# Design review: a minibinder against a FadR-family regulator

The target was a DNA-binding transcriptional regulator of the FadR family, from Actinomycetes.

Target sequence: MKYRSRIGSGLYERVVEILGQEIINGEIPVGGLVFADQLCERLGVSRSVVRESIRTLSSMGLVEARPQVGTRVQPSSNWDLLNPYVVKWRSQGPDYVHQMKELLELRLGIEQAAARLAAERIAPGDAAGLLETANGMKRALEKKDTRGFFDADAAFHRLLLEGTENAVIAQLADTIGAALEVRGGDTRPVMHAMSEKAVEHHVALAQALVDGDSAKAQAEALLLVEGTLKEFSNLPGE

Starting binder, 77 residues: MEKFKITKEQAYSMMYYAAVKYEQGKISEEDYEELKELFLEALKTGSKKPLLEFFEKAAKEGKSPALKLLERNLMRR

The site combined helices and loops from four stretches of the target: Q21 to E27, S91 to K101, T187 to M191, and the tail from L235 to E238. The starting binder met it mainly through helix 1, with further contacts from helices 2 and 4.

All structures and outcomes here were computed rather than measured, and real binding may differ. Each candidate made one change to the template, meaning the best design up to that point.

## 1. M15Y

M15Y was predicted to improve binding. In helix 1, the methionine had rested against target P189, and the tyrosine did the same. Aromatic rings often stack well on proline, which may explain the advantage. Binder E23 also gained packing against target R188, while binder Q24 lost its hydrogen bond to target Q21. The change was kept.

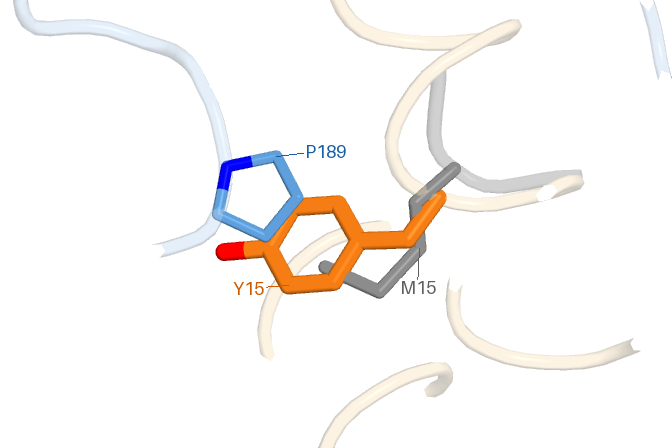
M15Y beside target P189, with the old side chain in gray, the new one in orange and the target in blue. Each close-up shows one of several predicted models, with close polar atoms joined by dashes; the discussion ignores those that don't recur across predictions.

## 2. L43A

With L43A, the modelled interface improved. The helix 2 leucine had lain against target G237, which the alanine hardly reached. A smaller residue may have left more room for the target's tail, but contacts elsewhere were both gained and lost and offered no clear explanation. A43 was carried forward.

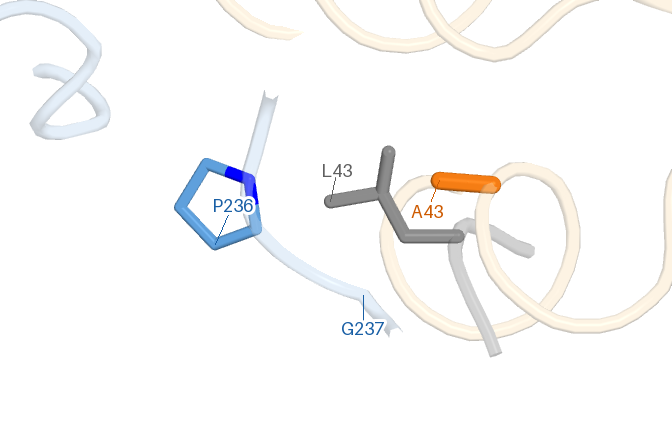
L43A near target P236 and G237.

## 3. Y17V

Y17V brought a large predicted loss. The helix 1 tyrosine had covered target N25, G93 and P94 and formed a hydrogen bond with N25. With valine, the binder could not be placed reliably, so its new contacts were unknown. A short, branched side chain probably could not span that surface. The template kept Y17.

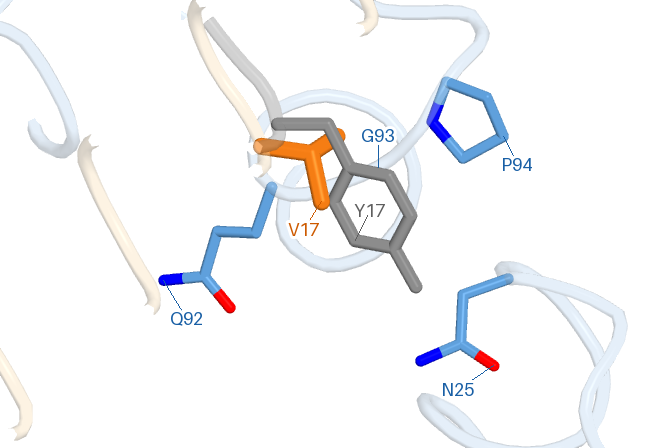
Y17V with target N25, Q92, G93 and P94.

## 4. Y17N

Y17N was predicted to impair binding severely, and again no dependable arrangement of the complex emerged. Asparagine can form hydrogen bonds, but it lacks the broad face that tyrosine laid over target G93 and P94. Polarity alone seemed insufficient, and the change was dropped.

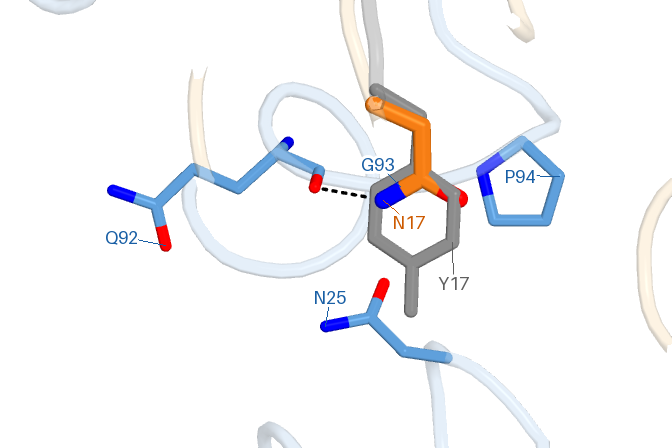
Y17N alongside target N25, Q92, G93 and P94.

## 5. Y17F

Y17F gave a predicted gain. Phenylalanine gave up the hydrogen bond to target N25 but preserved the packing on N25, G93 and P94, and binder L69 now reached N25 too. Set beside valine and asparagine, this suggested that the ring was the useful part of tyrosine and its hydroxyl was dispensable. This candidate became the template.

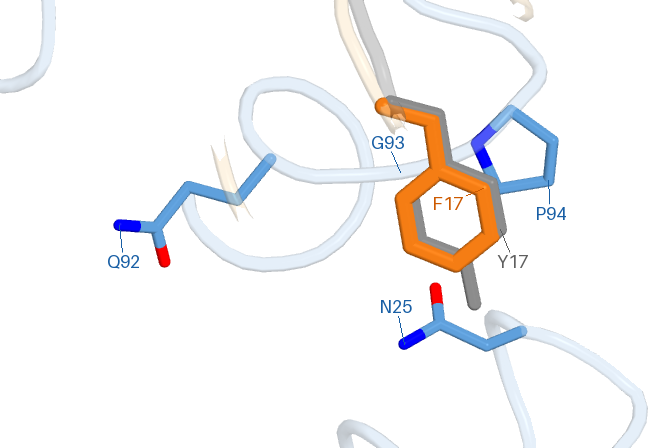
Y17F shown with target N25, Q92, G93 and P94.

## 6. N73F

After N73F, the modelled interface deteriorated sharply. The helix 4 asparagine had hydrogen-bonded to the backbone of target N25 and touched P94. Phenylalanine lay against target N25, G26 and P94 but could not supply that bond, and binder L69 lost contact with N25. Added bulk was apparently a poor trade for a well-placed amide, so N73 stayed.

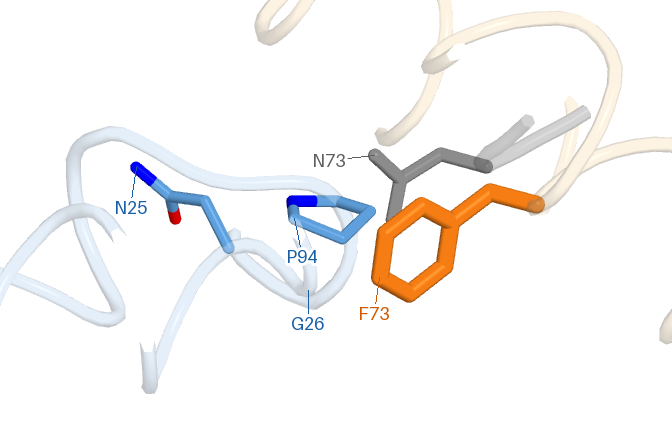
N73F beside target N25, G26 and P94.

## 7. R76P

R76P left predicted binding about the same. At the end of helix 4, the arginine had only grazed target G26, and the proline made no consistent contact. Elsewhere, binder M14 met target P94 and binder K21 formed a salt bridge with target E27, without net benefit. Proline's tendency to break helices probably mattered little so near the terminus. The template was unchanged.

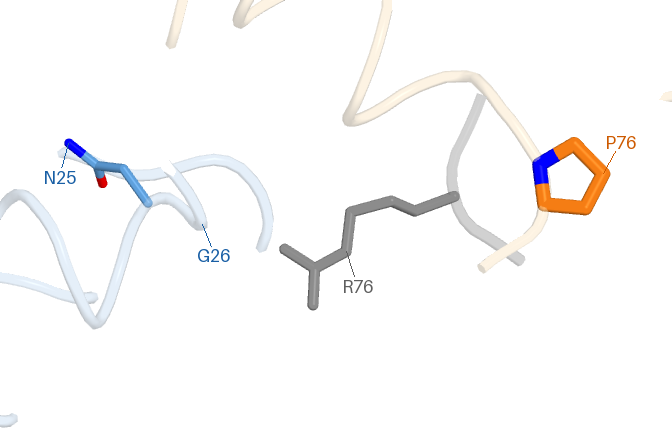
R76P near target N25 and G26.

## 8. E23Y

E23Y caused a large predicted loss. The helix 1 glutamate had made a hydrogen bond to target T187 and a salt bridge with R188, whereas tyrosine retained only the packing against R188. Other losses included the bond from binder Y32 to the target T187 backbone and the salt bridge between binder E9 and target K101. Removing the charge may have unsettled the wider interface. E23 was retained.

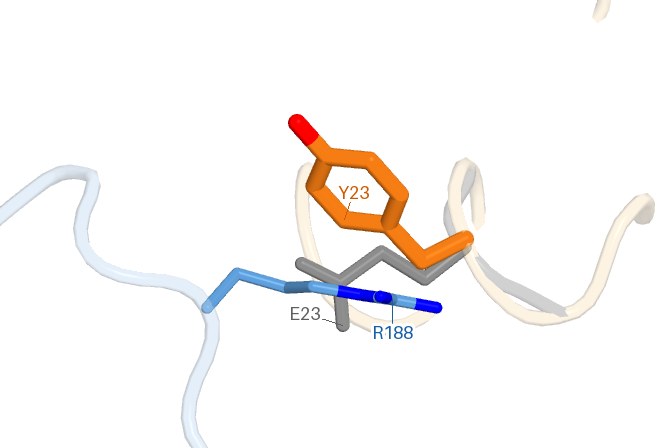
E23Y with target R188, the old binder overlaid on the new pose.

## 9. V20S

V20S was predicted to impair binding. The helix 1 valine had sat against target Q92. Serine kept that contact and added hydrogen bonds to the Q92 backbone and target R188, but R188 lost its bond to binder Y16 and its packing with binder A19. The new bonds may not have repaid those losses and the cost of taking a hydroxyl out of water. The template kept V20.

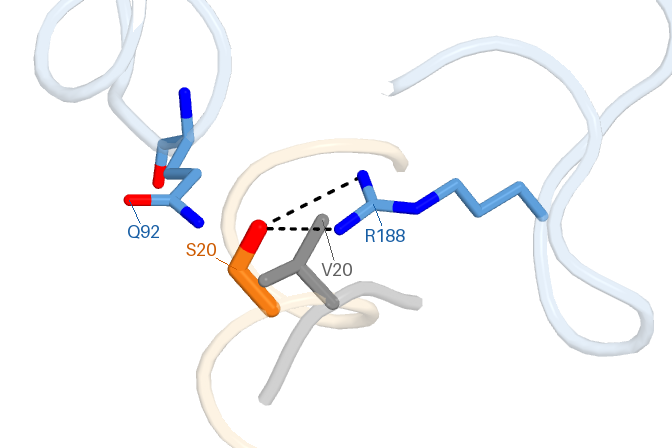
V20S with target Q92 and R188.

## 10. Y16N

With Y16N, the modelled interface improved. In helix 1, the tyrosine had nestled among target Y96, R188, P189 and M191 and hydrogen-bonded to R188. Asparagine kept all of this except the packing on R188, and added a hydrogen bond to the backbone of target S91. A compact amide plausibly suited this partly polar niche better than the ring. Binder M14 also gained contact with target P94, while binder S13 left target D95. N16 entered the template.

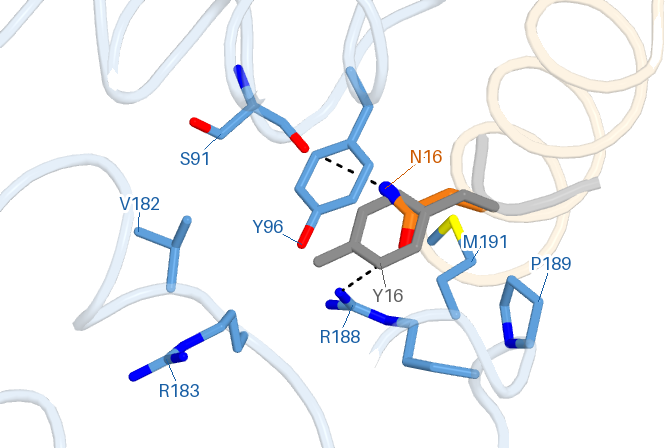
Y16N among target residues including S91, Y96, R188, P189 and M191.

## 11. K8Y

K8Y was predicted to impair binding greatly. Early in helix 1, the lysine had run along target L235 and G237 and bonded to the G237 backbone. Tyrosine instead contacted target S233 and L235 and hydrogen-bonded to K101. Binder M14 and L69 also lost their packing on target P94 and N25, respectively. A flexible, positive side chain probably fitted the end of the tail better than a rigid ring, and K8 stayed.

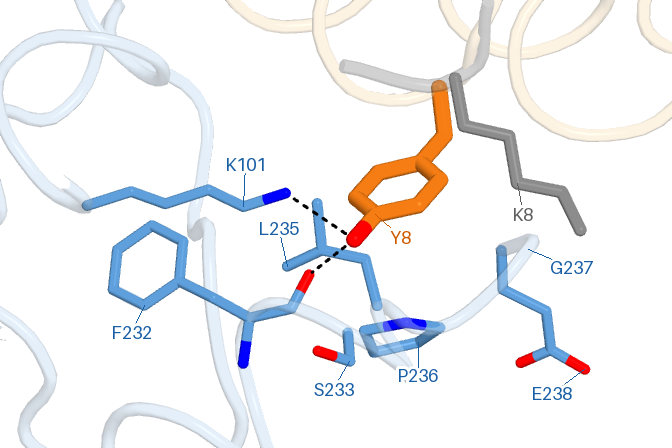
K8Y with target K101 and the stretch from F232 to E238.

## 12. E23T

E23T made the modelled interface deteriorate markedly. Threonine touched target D186 but lost the glutamate's interactions with T187 and R188. Binder K8 also lost its bond to target G237, and binder N16 its contact with target M191. Both a large and a small neutral replacement had now fared badly, suggesting that this position needed glutamate's combination of charge and reach. The change was set aside.

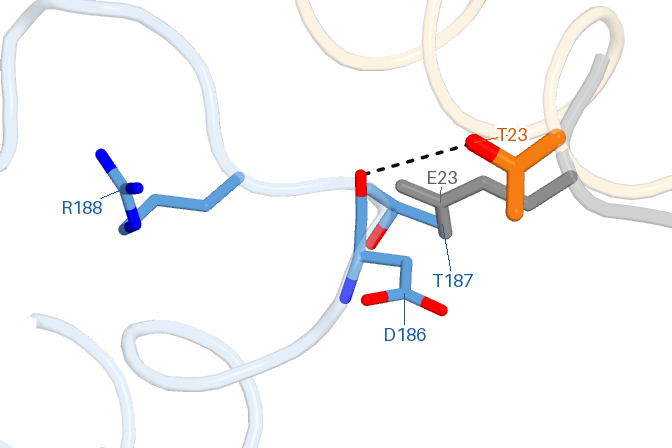
E23T beside target D186, T187 and R188.

## 13. N16Q

N16Q produced a predicted loss. Glutamine still bonded to the target S91 backbone and touched Y96, but it gave up the hydrogen bond to R188 and the packing on P189 and M191. Since the amide was the same, the extra methylene probably spoiled the geometry that let asparagine bridge both sides of the niche. N16 remained.

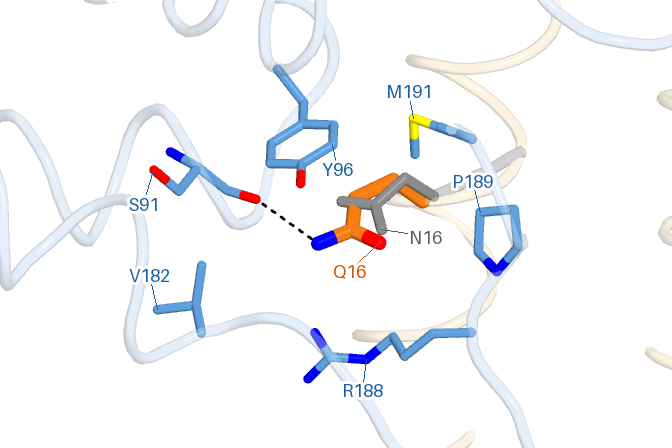
N16Q among target S91, Y96, V182, R188, P189 and M191.

## 14. R72W

R72W made little difference to predicted binding. The helix 4 arginine had hydrogen-bonded to the backbone of target G26, while tryptophan leaned on the same residue. The two kinds of contact appeared roughly interchangeable here, and the template kept R72.

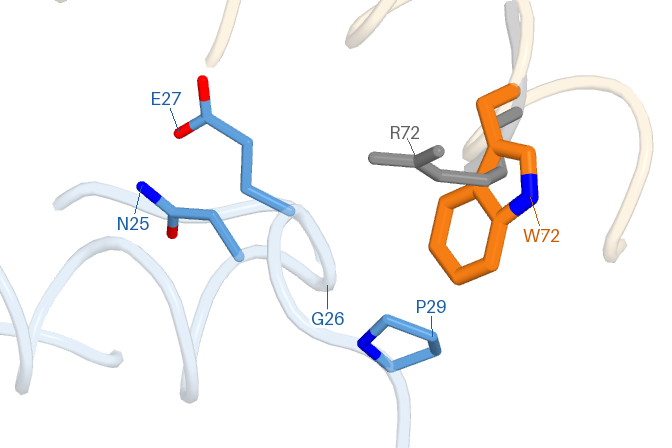
R72W near target N25, G26, E27 and P29.

## 15. F17R

F17R led to a large predicted loss. Phenylalanine had covered target N25, G93 and P94, but with arginine the binder's position was too uncertain to assign contacts. Length evidently could not substitute for an aromatic face, and a charge was probably costly to bury there. F17 was kept.

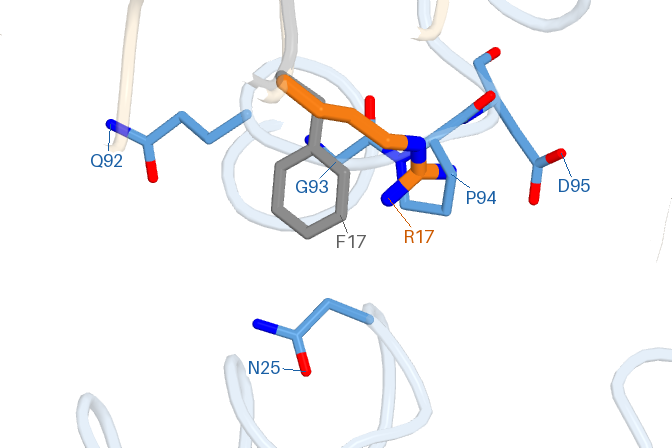
F17R overlaid on the earlier design's pose, with target N25, Q92, G93, P94 and D95.

## The resulting design

The best design was candidate 10, carrying M15Y+Y16N+Y17F+L43A. Its modelled interface was far better than the starting one and was predicted with confidence.

Final sequence: MEKFKITKEQAYSMYNFAAVKYEQGKISEEDYEELKELFLEAAKTGSKKPLLEFFEKAAKEGKSPALKLLERNLMRR

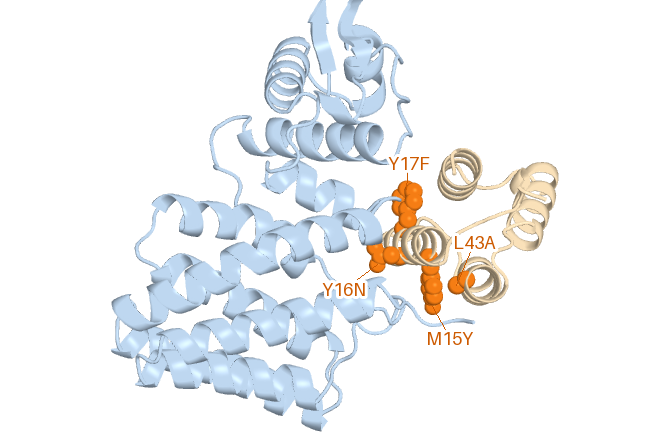
The final complex, with the target in pale blue, the binder in pale orange and side chains that differ from the start as orange spheres.

## What this target wants from a binder

The predictions favored an interface carried by binder helix 1. Aromatic rings suited the target's prolines, with binder F17 over target N25, G93 and P94, and binder Y15 against target P189. Between them, a short amide at binder position 16 linked the target S91 backbone to R188. Toward either end of the helix, binder K8 held the target's tail and binder E23 paired with target T187 and R188. Supporting preferences in the binder were valine at 20, a small residue at 43, and asparagine at 73 for the target N25 backbone. Binder positions 72 and 76 each tolerated the one change tried.

The predictions argued most strongly against non-aromatic residues at binder position 17, neutral ones at 23, and bulky rings in place of the backbone-bonding side chains at 8 and 73. Less severely, they disfavored serine at 20 and lengthening the amide at 16.